A lone histidine, the last residue of a helix, sat among loops and a short stretch of strand at the site chosen on 6-hydroxymethyl-7,8-dihydropterin pyrophosphokinase, a folate-pathway enzyme from Sulfolobales. The binder was a nanobody, numbered here sequentially rather than by an antibody scheme. Nothing was measured at the bench: all structures and changes in binding came from computation.

Target sequence: MNMKIKNDYVEKLNIIRDKRVAVVGAGPNLVSVNEISEDLIISADGATNFLYEHGIIPDIIVTDLDGISVFPEESIYVVHAHGDNIRKLYKVNNMKIVIGSAQVFPFGNIHLFGGFTDGDRAVILAKLFKAKEIVLYGMDFDSGYVGKYSKPYYEQNLPANWVKRNKLKIAKQIIEQVLSKDL

Starting nanobody: QVQLVESGGGLVQAGGSLRLACIASGRIYNNYAMAWFRQAPGKEREFVAAILLANGKTYYGESVKGRFTISRDNAKNTVYLQMNRLKPEDTAVYFCAAARVRKFTYDPPENYDFWGQGTQVTVSS

Co-folded model of the target and the binder:
Amino acid sequence: MNMKIKNDYVEKLNIIRDKRVAVVGAGPNLVSVNEISEDLIISADGATNFLYEHGIIPDIIVTDLDGISVFPEESIYVVHAHGDNIRKLYKVNNMKIVIGSAQVFPFGNIHLFGGFTDGDRAVILAKLFKAKEIVLYGMDFDSGYVGKYSKPYYEQNLPANWVKRNKLKIAKQIIEQVLSKDL
Amino acid sequence: QVQLVESGGGLVQAGGSLRLACIASGRIYNNYAMAWFRQAPGKEREFVAAILLANGKTYYGESVKGRFTISRDNAKNTVYLQMNRLKPEDTAVYFCAAARVRKFTYDPPENYDFWGQGTQVTVSS
Repeated sequence: MNMKIKNDYVEKLNIIRDKRVAVVGAGPNLVSVNEISEDLIISADGATNFLYEHGIIPDIIVTDLDGISVFPEESIYVVHAHGDNIRKLYKVNNMKIVIGSAQVFPFGNIHLFGGFTDGDRAVILAKLFKAKEIVLYGMDFDSGYVGKYSKPYYEQNLPANWVKRNKLKIAKQIIEQVLSKDL
Repeated sequence: QVQLVESGGGLVQAGGSLRLACIASGRIYNNYAMAWFRQAPGKEREFVAAILLANGKTYYGESVKGRFTISRDNAKNTVYLQMNRLKPEDTAVYFCAAARVRKFTYDPPENYDFWGQGTQVTVSS
């Protein structure tokens, strides 16, 4: 991300308004999804790889750069930069339309409403930009597993360690609160 | 608005080859598939081949696998069907179609948004 550029790209997220929006996460049940019929698709990180394998280019991609390995030119990228992913920022060079997550999510209650995982950030984004309807795919937070598509080198769903299980629990709580409220 | 126009049909001897072209007027986005279907007299429309524009992945009907090749030329907004080792059973009207990819395989005919008028292929014995 380039801190000196105040970009106009945030307004492009208004394509969400009044749409039926699919939010696609890389959770274990993603591999069982066989159709997405919503008007607009937001993919979270590694779920992008799954969609691309099936010929689907997401409209918006929310990513911390960890799991994503394909970079469709037409997509709008919402990139979350943090200390753990600084070495992966070179991936942004493959992206045409890039928005920093700090440009979109509020700072005041960022721990609760700024998202905790790419999946919950994608749901928050859809709500902030007034999606008509939000349908979740690959967002199975209670399984005890991380999905095959959460990392490009995984060959199967894997048991979640304690840290990851806690992250998924928090993400579930955020999503439930966001979906239950009118923003 | 997308319009699809097929060309390249005609009469050919068994064992011969034809190359069909489908030219799209208007923009077809990369989240679309383009496909060929065929319909012989008195029969239902049969899937022949498809190409996913996002990643170039191709699918073939079982009866044409190994003999037909689908390809695209993005510069000309054109999809081709190379048909080799043609058989009398390949005689049909061949239709070009396009659909936004919704299913994670090729779509059934009812899911295609745009259709060409068709081109006749006749294979004589």

That histidine was the target's H54. The nanobody's CDR3 lay along target residues V33 to D39 and reached across to it, CDR2 met the helix end, and N30 in CDR1 hydrogen-bonded to target E74. Each mutant was built from the incumbent, the best design so far, and compared with it.

The first swap, F104Y, altered a CDR3 ring that rested against target V33, N34, F50, H54 and I56 while its backbone paired with N34. Predicted binding was about the same, and the incumbent stayed. Tyrosine kept most of the packing and hydrogen-bonded to the V33 backbone, but lost I56 and the N34 pairing, apparently an even trade.

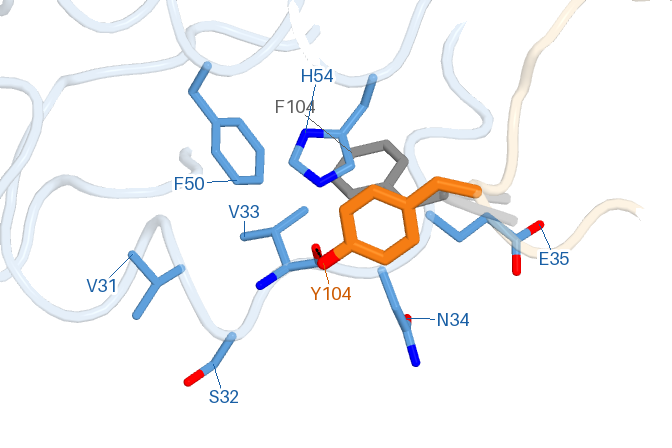
F104Y beside target V33, N34, F50 and H54, with the old side chain gray, the new one orange and target residues blue. Throughout, dashed lines are the polar contacts of just the one model drawn; the text counts only contacts that most of the models share.

N55F replaced a CDR2 asparagine that hydrogen-bonded to the backbone of target Y52 and E53. The mutant was a much poorer predicted binder and could not be placed reliably. A phenyl ring cannot donate hydrogen bonds to the carbonyls exposed at a helix end.

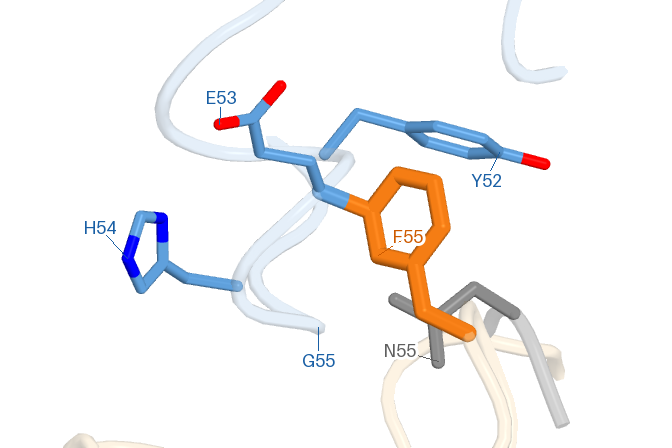
N55F near target Y52, E53 and H54.

N55S put a small hydroxyl in place of the same amide, opposite target Y52 and E53. This too gave a far poorer predicted binder, with no dependable pose. Polarity alone seemed insufficient; asparagine's reach and geometry probably mattered.

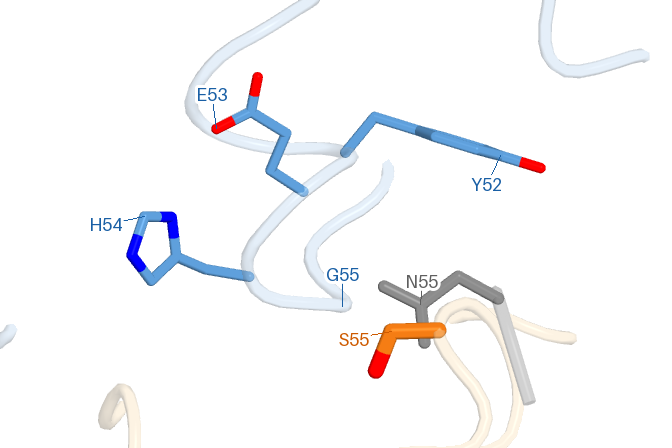
N55S near target Y52, E53 and H54.

F104E exchanged the ring lying against target V33, F50, H54 and I56 for an acid. A poorer predicted binder resulted, its position on the target uncertain. A carboxylate may have been costly beside those largely nonpolar side chains and close to target E35.

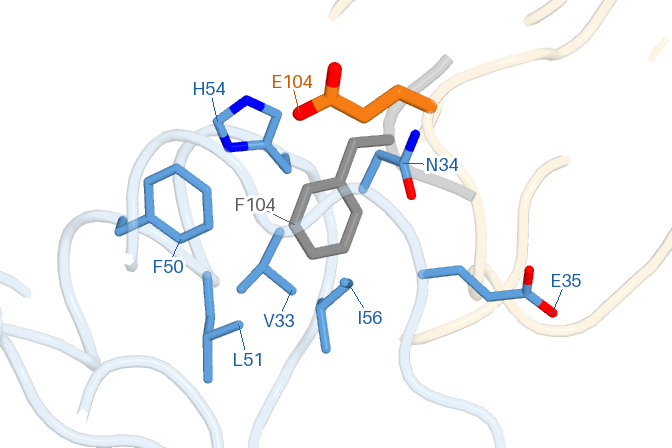
F104E amid target V33, E35, F50, H54 and I56.

The next mutant combined K57F, at a CDR2 lysine with no regular partner, with F104Y, at the ring beside target F50 and H54. It was a much poorer predicted binder and lacked a settled pose. Since F104Y alone had been neutral, suspicion fell on K57F or the combination.

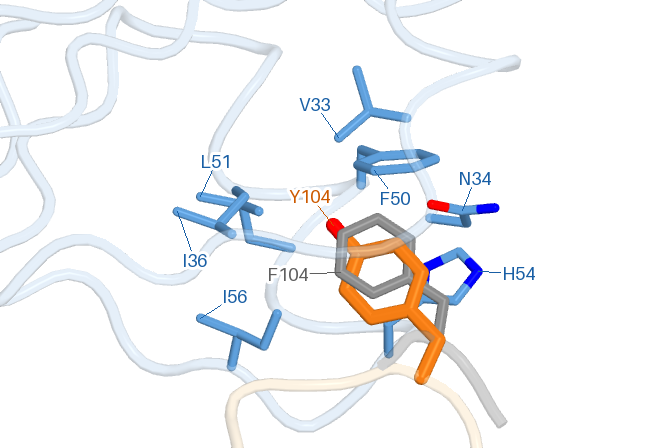
The F104Y swap of this pair, with target V33, F50 and H54.

L52P changed a CDR2 leucine that only grazed target H54 and G55. The outcome was a far poorer predicted binder with no trustworthy placement. So little contact was at stake that distortion of CDR2 by proline's rigid backbone seemed the likelier cause.

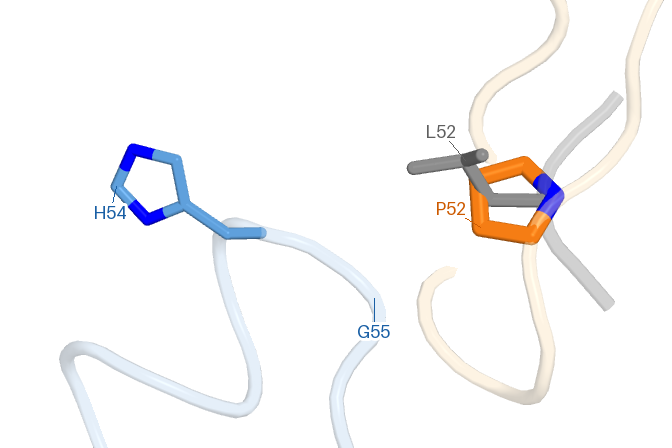
L52P opposite target H54 and G55.

K103T shortened a CDR3 lysine that leaned on target E35. The mutant was neither a better nor a poorer predicted binder, and was not kept. Threonine just brushed target N34 and E35, while binder N30 added packing against target E74. The lysine's contact appeared dispensable.

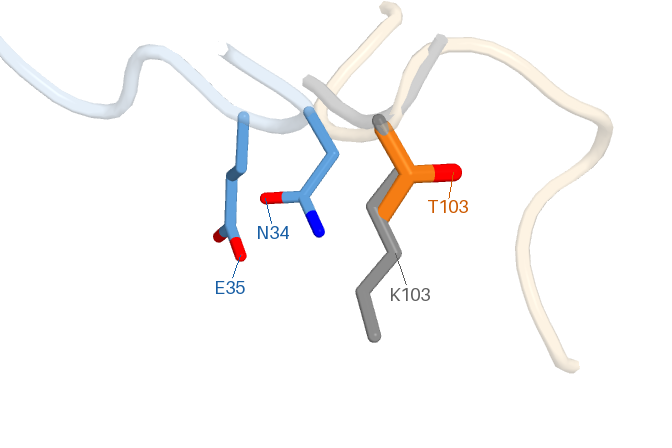
K103T beside target N34 and E35.

F104G removed the whole side chain that had touched target V33, N34, F50, H54 and I56. This made a poorer predicted binder, for which no reliable pose emerged. Besides giving up packing, glycine may have loosened the backbone that paired with target N34.

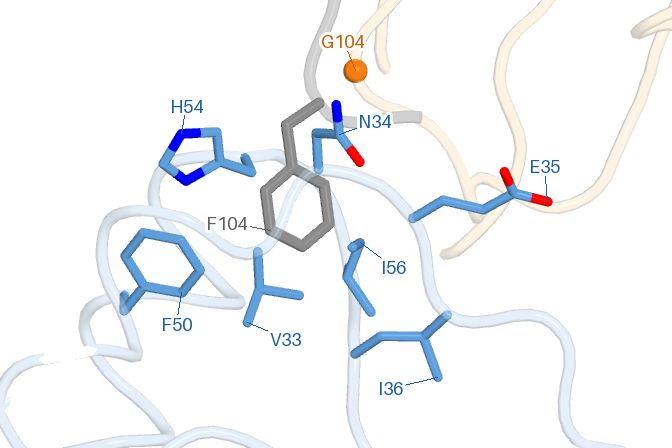
F104G with target V33, N34, F50, H54 and I56.

A54P and K57P came together in CDR2, where the alanine nestled against target G55 and I57 and the lysine had no lasting contact. The pair produced a much poorer predicted binder whose position remained unresolved. Two prolines could have reshaped the loop carrying binder N55, though neither could be blamed individually.

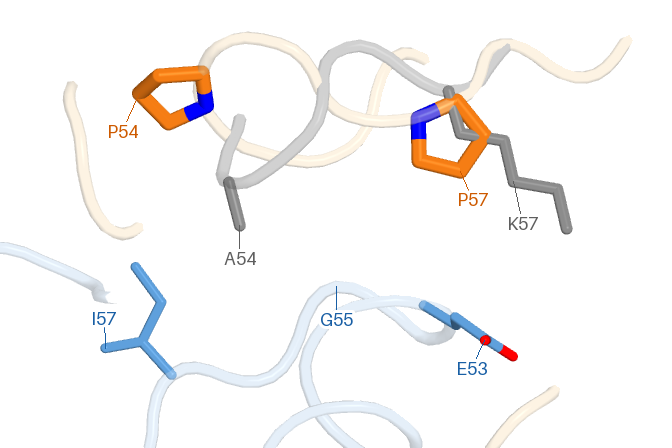
A54P and K57P laid onto the earlier design's pose, near target E53, G55 and I57.

L52N gave an amide to the position where leucine skimmed target H54 and G55. It was an equally good predicted binder, so the incumbent remained. Asparagine packed on target G55 and hydrogen-bonded to its backbone, and binder K103 formed a salt bridge with target E35. Binder N55 lost its bond to target Y52 and binder V101 its packing on target I56, perhaps cancelling the gains.

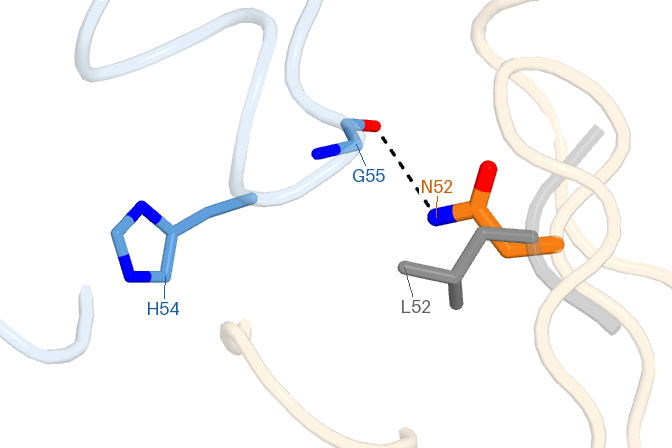
L52N opposite target H54 and G55.

L52R placed a long, charged side chain at that same light contact with target H54 and G55. Predicted binding again held level, and the swap was dropped. Arginine hydrogen-bonded to the H54 backbone, suggesting room for a flexible polar residue but little reward.

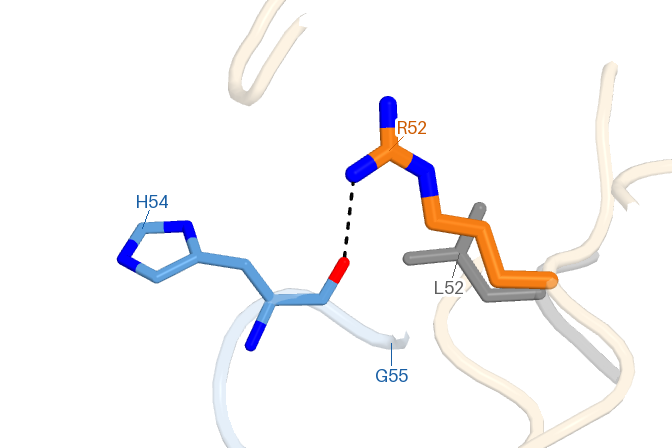
L52R opposite target H54 and G55.

V101A trimmed a CDR3 valine that sat against target I56. The mutant was a comparable predicted binder and did not displace the incumbent. Alanine scarcely reached target G55 and I56, and hydrogen bonds to target Y52, D39 and N34 disappeared. New CDR1 contacts with target I57 and E74 may have compensated.

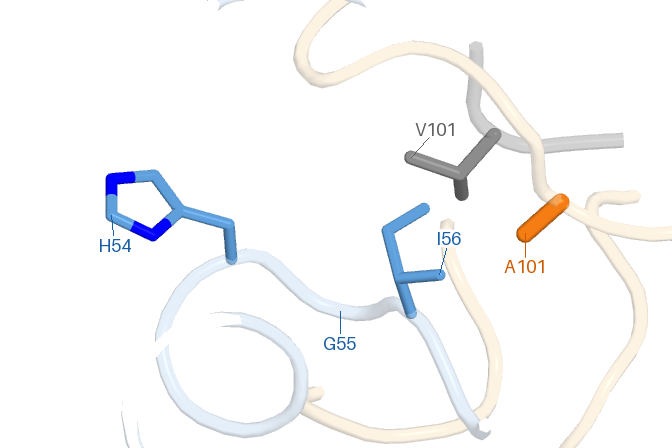
V101A near target G55 and I56.

N55K substituted lysine for the asparagine bonded to the backbone of target Y52 and E53. It proved a poorer predicted binder, without a well-defined pose. Lysine can donate hydrogen bonds, but was probably too long and mobile to reproduce the amide's fit.

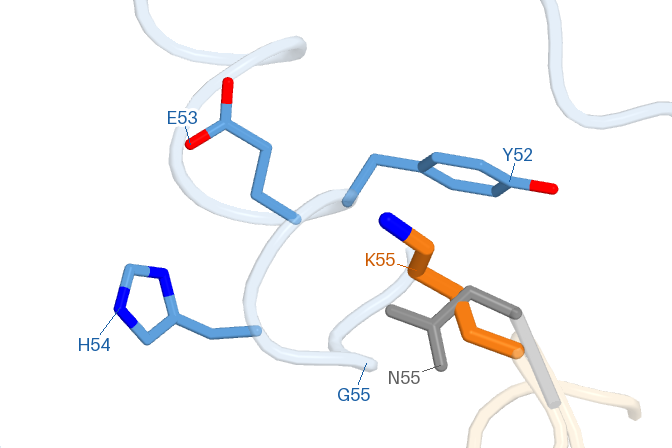
N55K near target Y52, E53 and H54.

N55Y, at the same link to target Y52 and E53, was paired with R102K, at a CDR3 arginine whose backbone bonded to that of target I36. Together they made a poorer predicted binder that could not be positioned with confidence. Losing the asparagine fitted the earlier pattern, but the effect of R102K was not isolated.

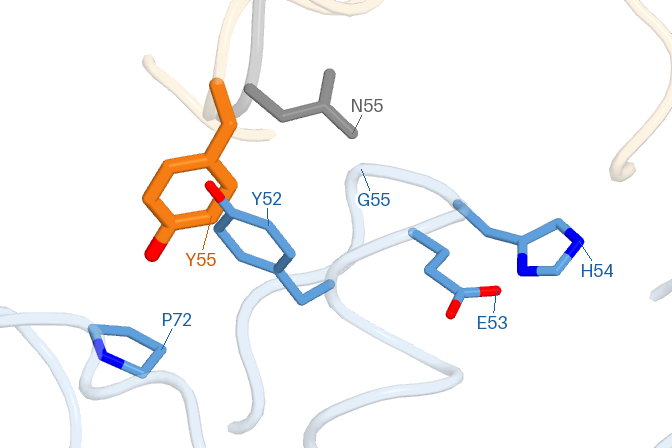
The N55Y swap of this pair, with target Y52, E53 and P72.

F104S put serine in place of the ring that touched target V33, N34, F50, H54 and I56. The mutant was a better predicted binder and became the incumbent. Serine contacted only target N34, keeping the backbone pairing. Binder N31 and L52 now packed on target I57 and G55, and binder K57 bonded to the target E53 backbone, while binder R100 lost target D39. Shedding the ring may have let the other loops settle closer, without glycine's looseness or glutamate's charge.

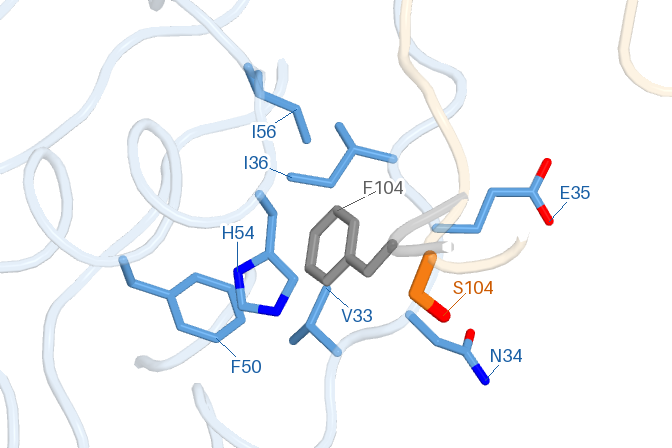
F104S with target V33, N34, F50 and H54.

S104I and Y106L followed together in CDR3, where the serine held target N34 and the tyrosine hydrogen-bonded to the backbone of target H54. A better predicted binder emerged, and both swaps were carried forward. Isoleucine preserved the N34 contacts and added packing on H54, whereas leucine found no consistent partner. Bonds from binder K57 and R102 to target E53 and S37 lapsed. Moderate nonpolar bulk at binder position 104 was a plausible benefit, but the credit could not be divided.

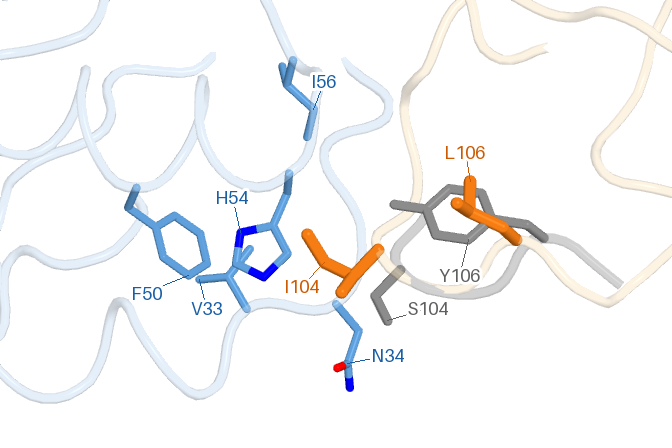
S104I and Y106L with target N34, F50 and H54.

L52V shortened the leucine, which by then packed against both target H54 and G55. The mutant was a far poorer predicted binder and was discarded. Valine touched only G55. Asparagine and arginine had been tolerated in the starting design, so valine's branching next to the backbone may have disturbed CDR2, although one lost contact hardly explained so large a drop.

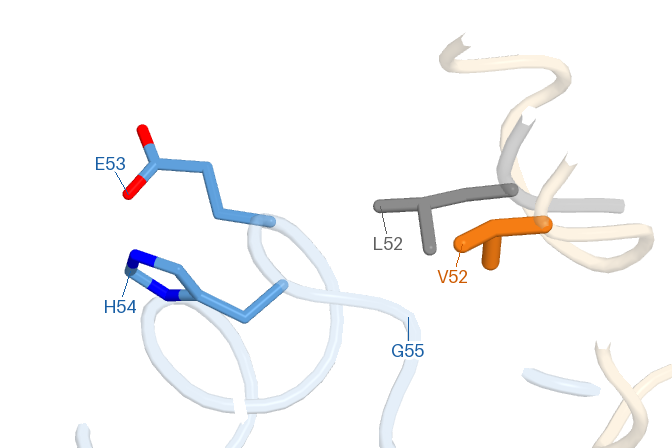
L52V near target E53, H54 and G55.

N31D introduced a negative charge at a CDR1 asparagine resting on target I57. This was a better predicted binder and took over as incumbent. Aspartate kept the I57 contact, and binder R102 gained packing on target I41. The charge had no evident target partner, so the reason for the gain remained unclear.

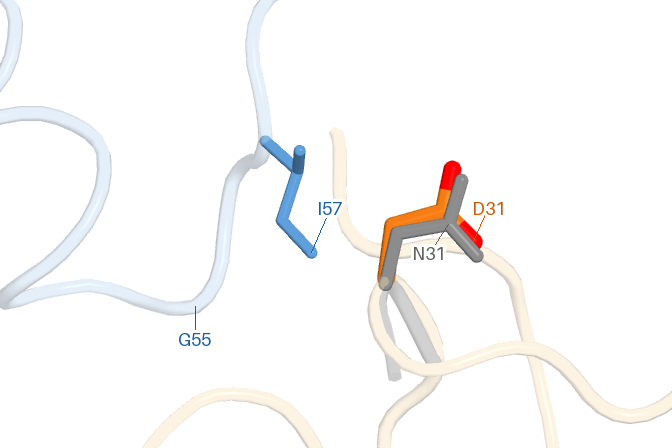
N31D near target G55 and I57.

That mutant was the best overall. Carrying N31D, F104I and Y106L, it was a far better predicted binder than the starting nanobody, with a confidently modelled interface.

Final nanobody: QVQLVESGGGLVQAGGSLRLACIASGRIYNDYAMAWFRQAPGKEREFVAAILLANGKTYYGESVKGRFTISRDNAKNTVYLQMNRLKPEDTAVYFCAAARVRKITLDPPENYDFWGQGTQVTVSS

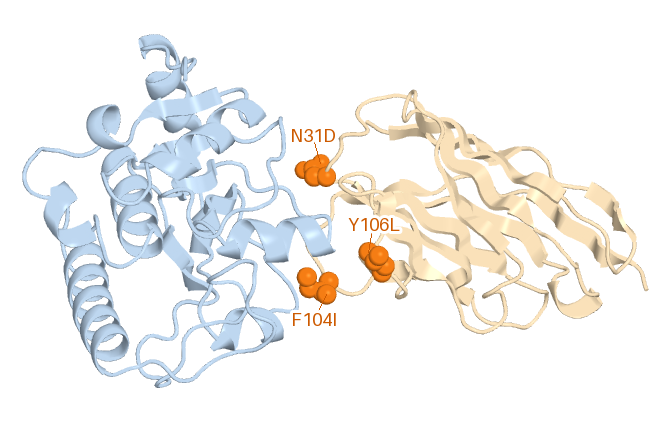
The final complex, with the target pale blue, the binder pale orange and side chains that differ from the start as orange spheres.

The predictions favored a binder that engaged the target's exposed backbone in two places. At the helix end, binder N55 bonded to target Y52 and E53, and every mutant lacking that asparagine fared worse. Along the loop, binder residues 102 and 104 paired backbone to backbone with target I36 and N34. Position 104 needed no aromatic ring: serine served well, as did isoleucine in company with L106.

Around these anchors, the favored design laid modest side chains on the target: L52 against H54 and G55, A54 against Y52, G55 and I57, V101 against G55 and I56, and D31 against I57. At the margins, binder N30 bonded to target E74 and binder R100 formed a salt bridge with target D59, though neither was varied. Binder positions 101 and 103 tolerated smaller residues. The predictions argued against replacing binder N55, against proline in CDR2, against valine at binder position 52, and against glycine or glutamate at binder position 104.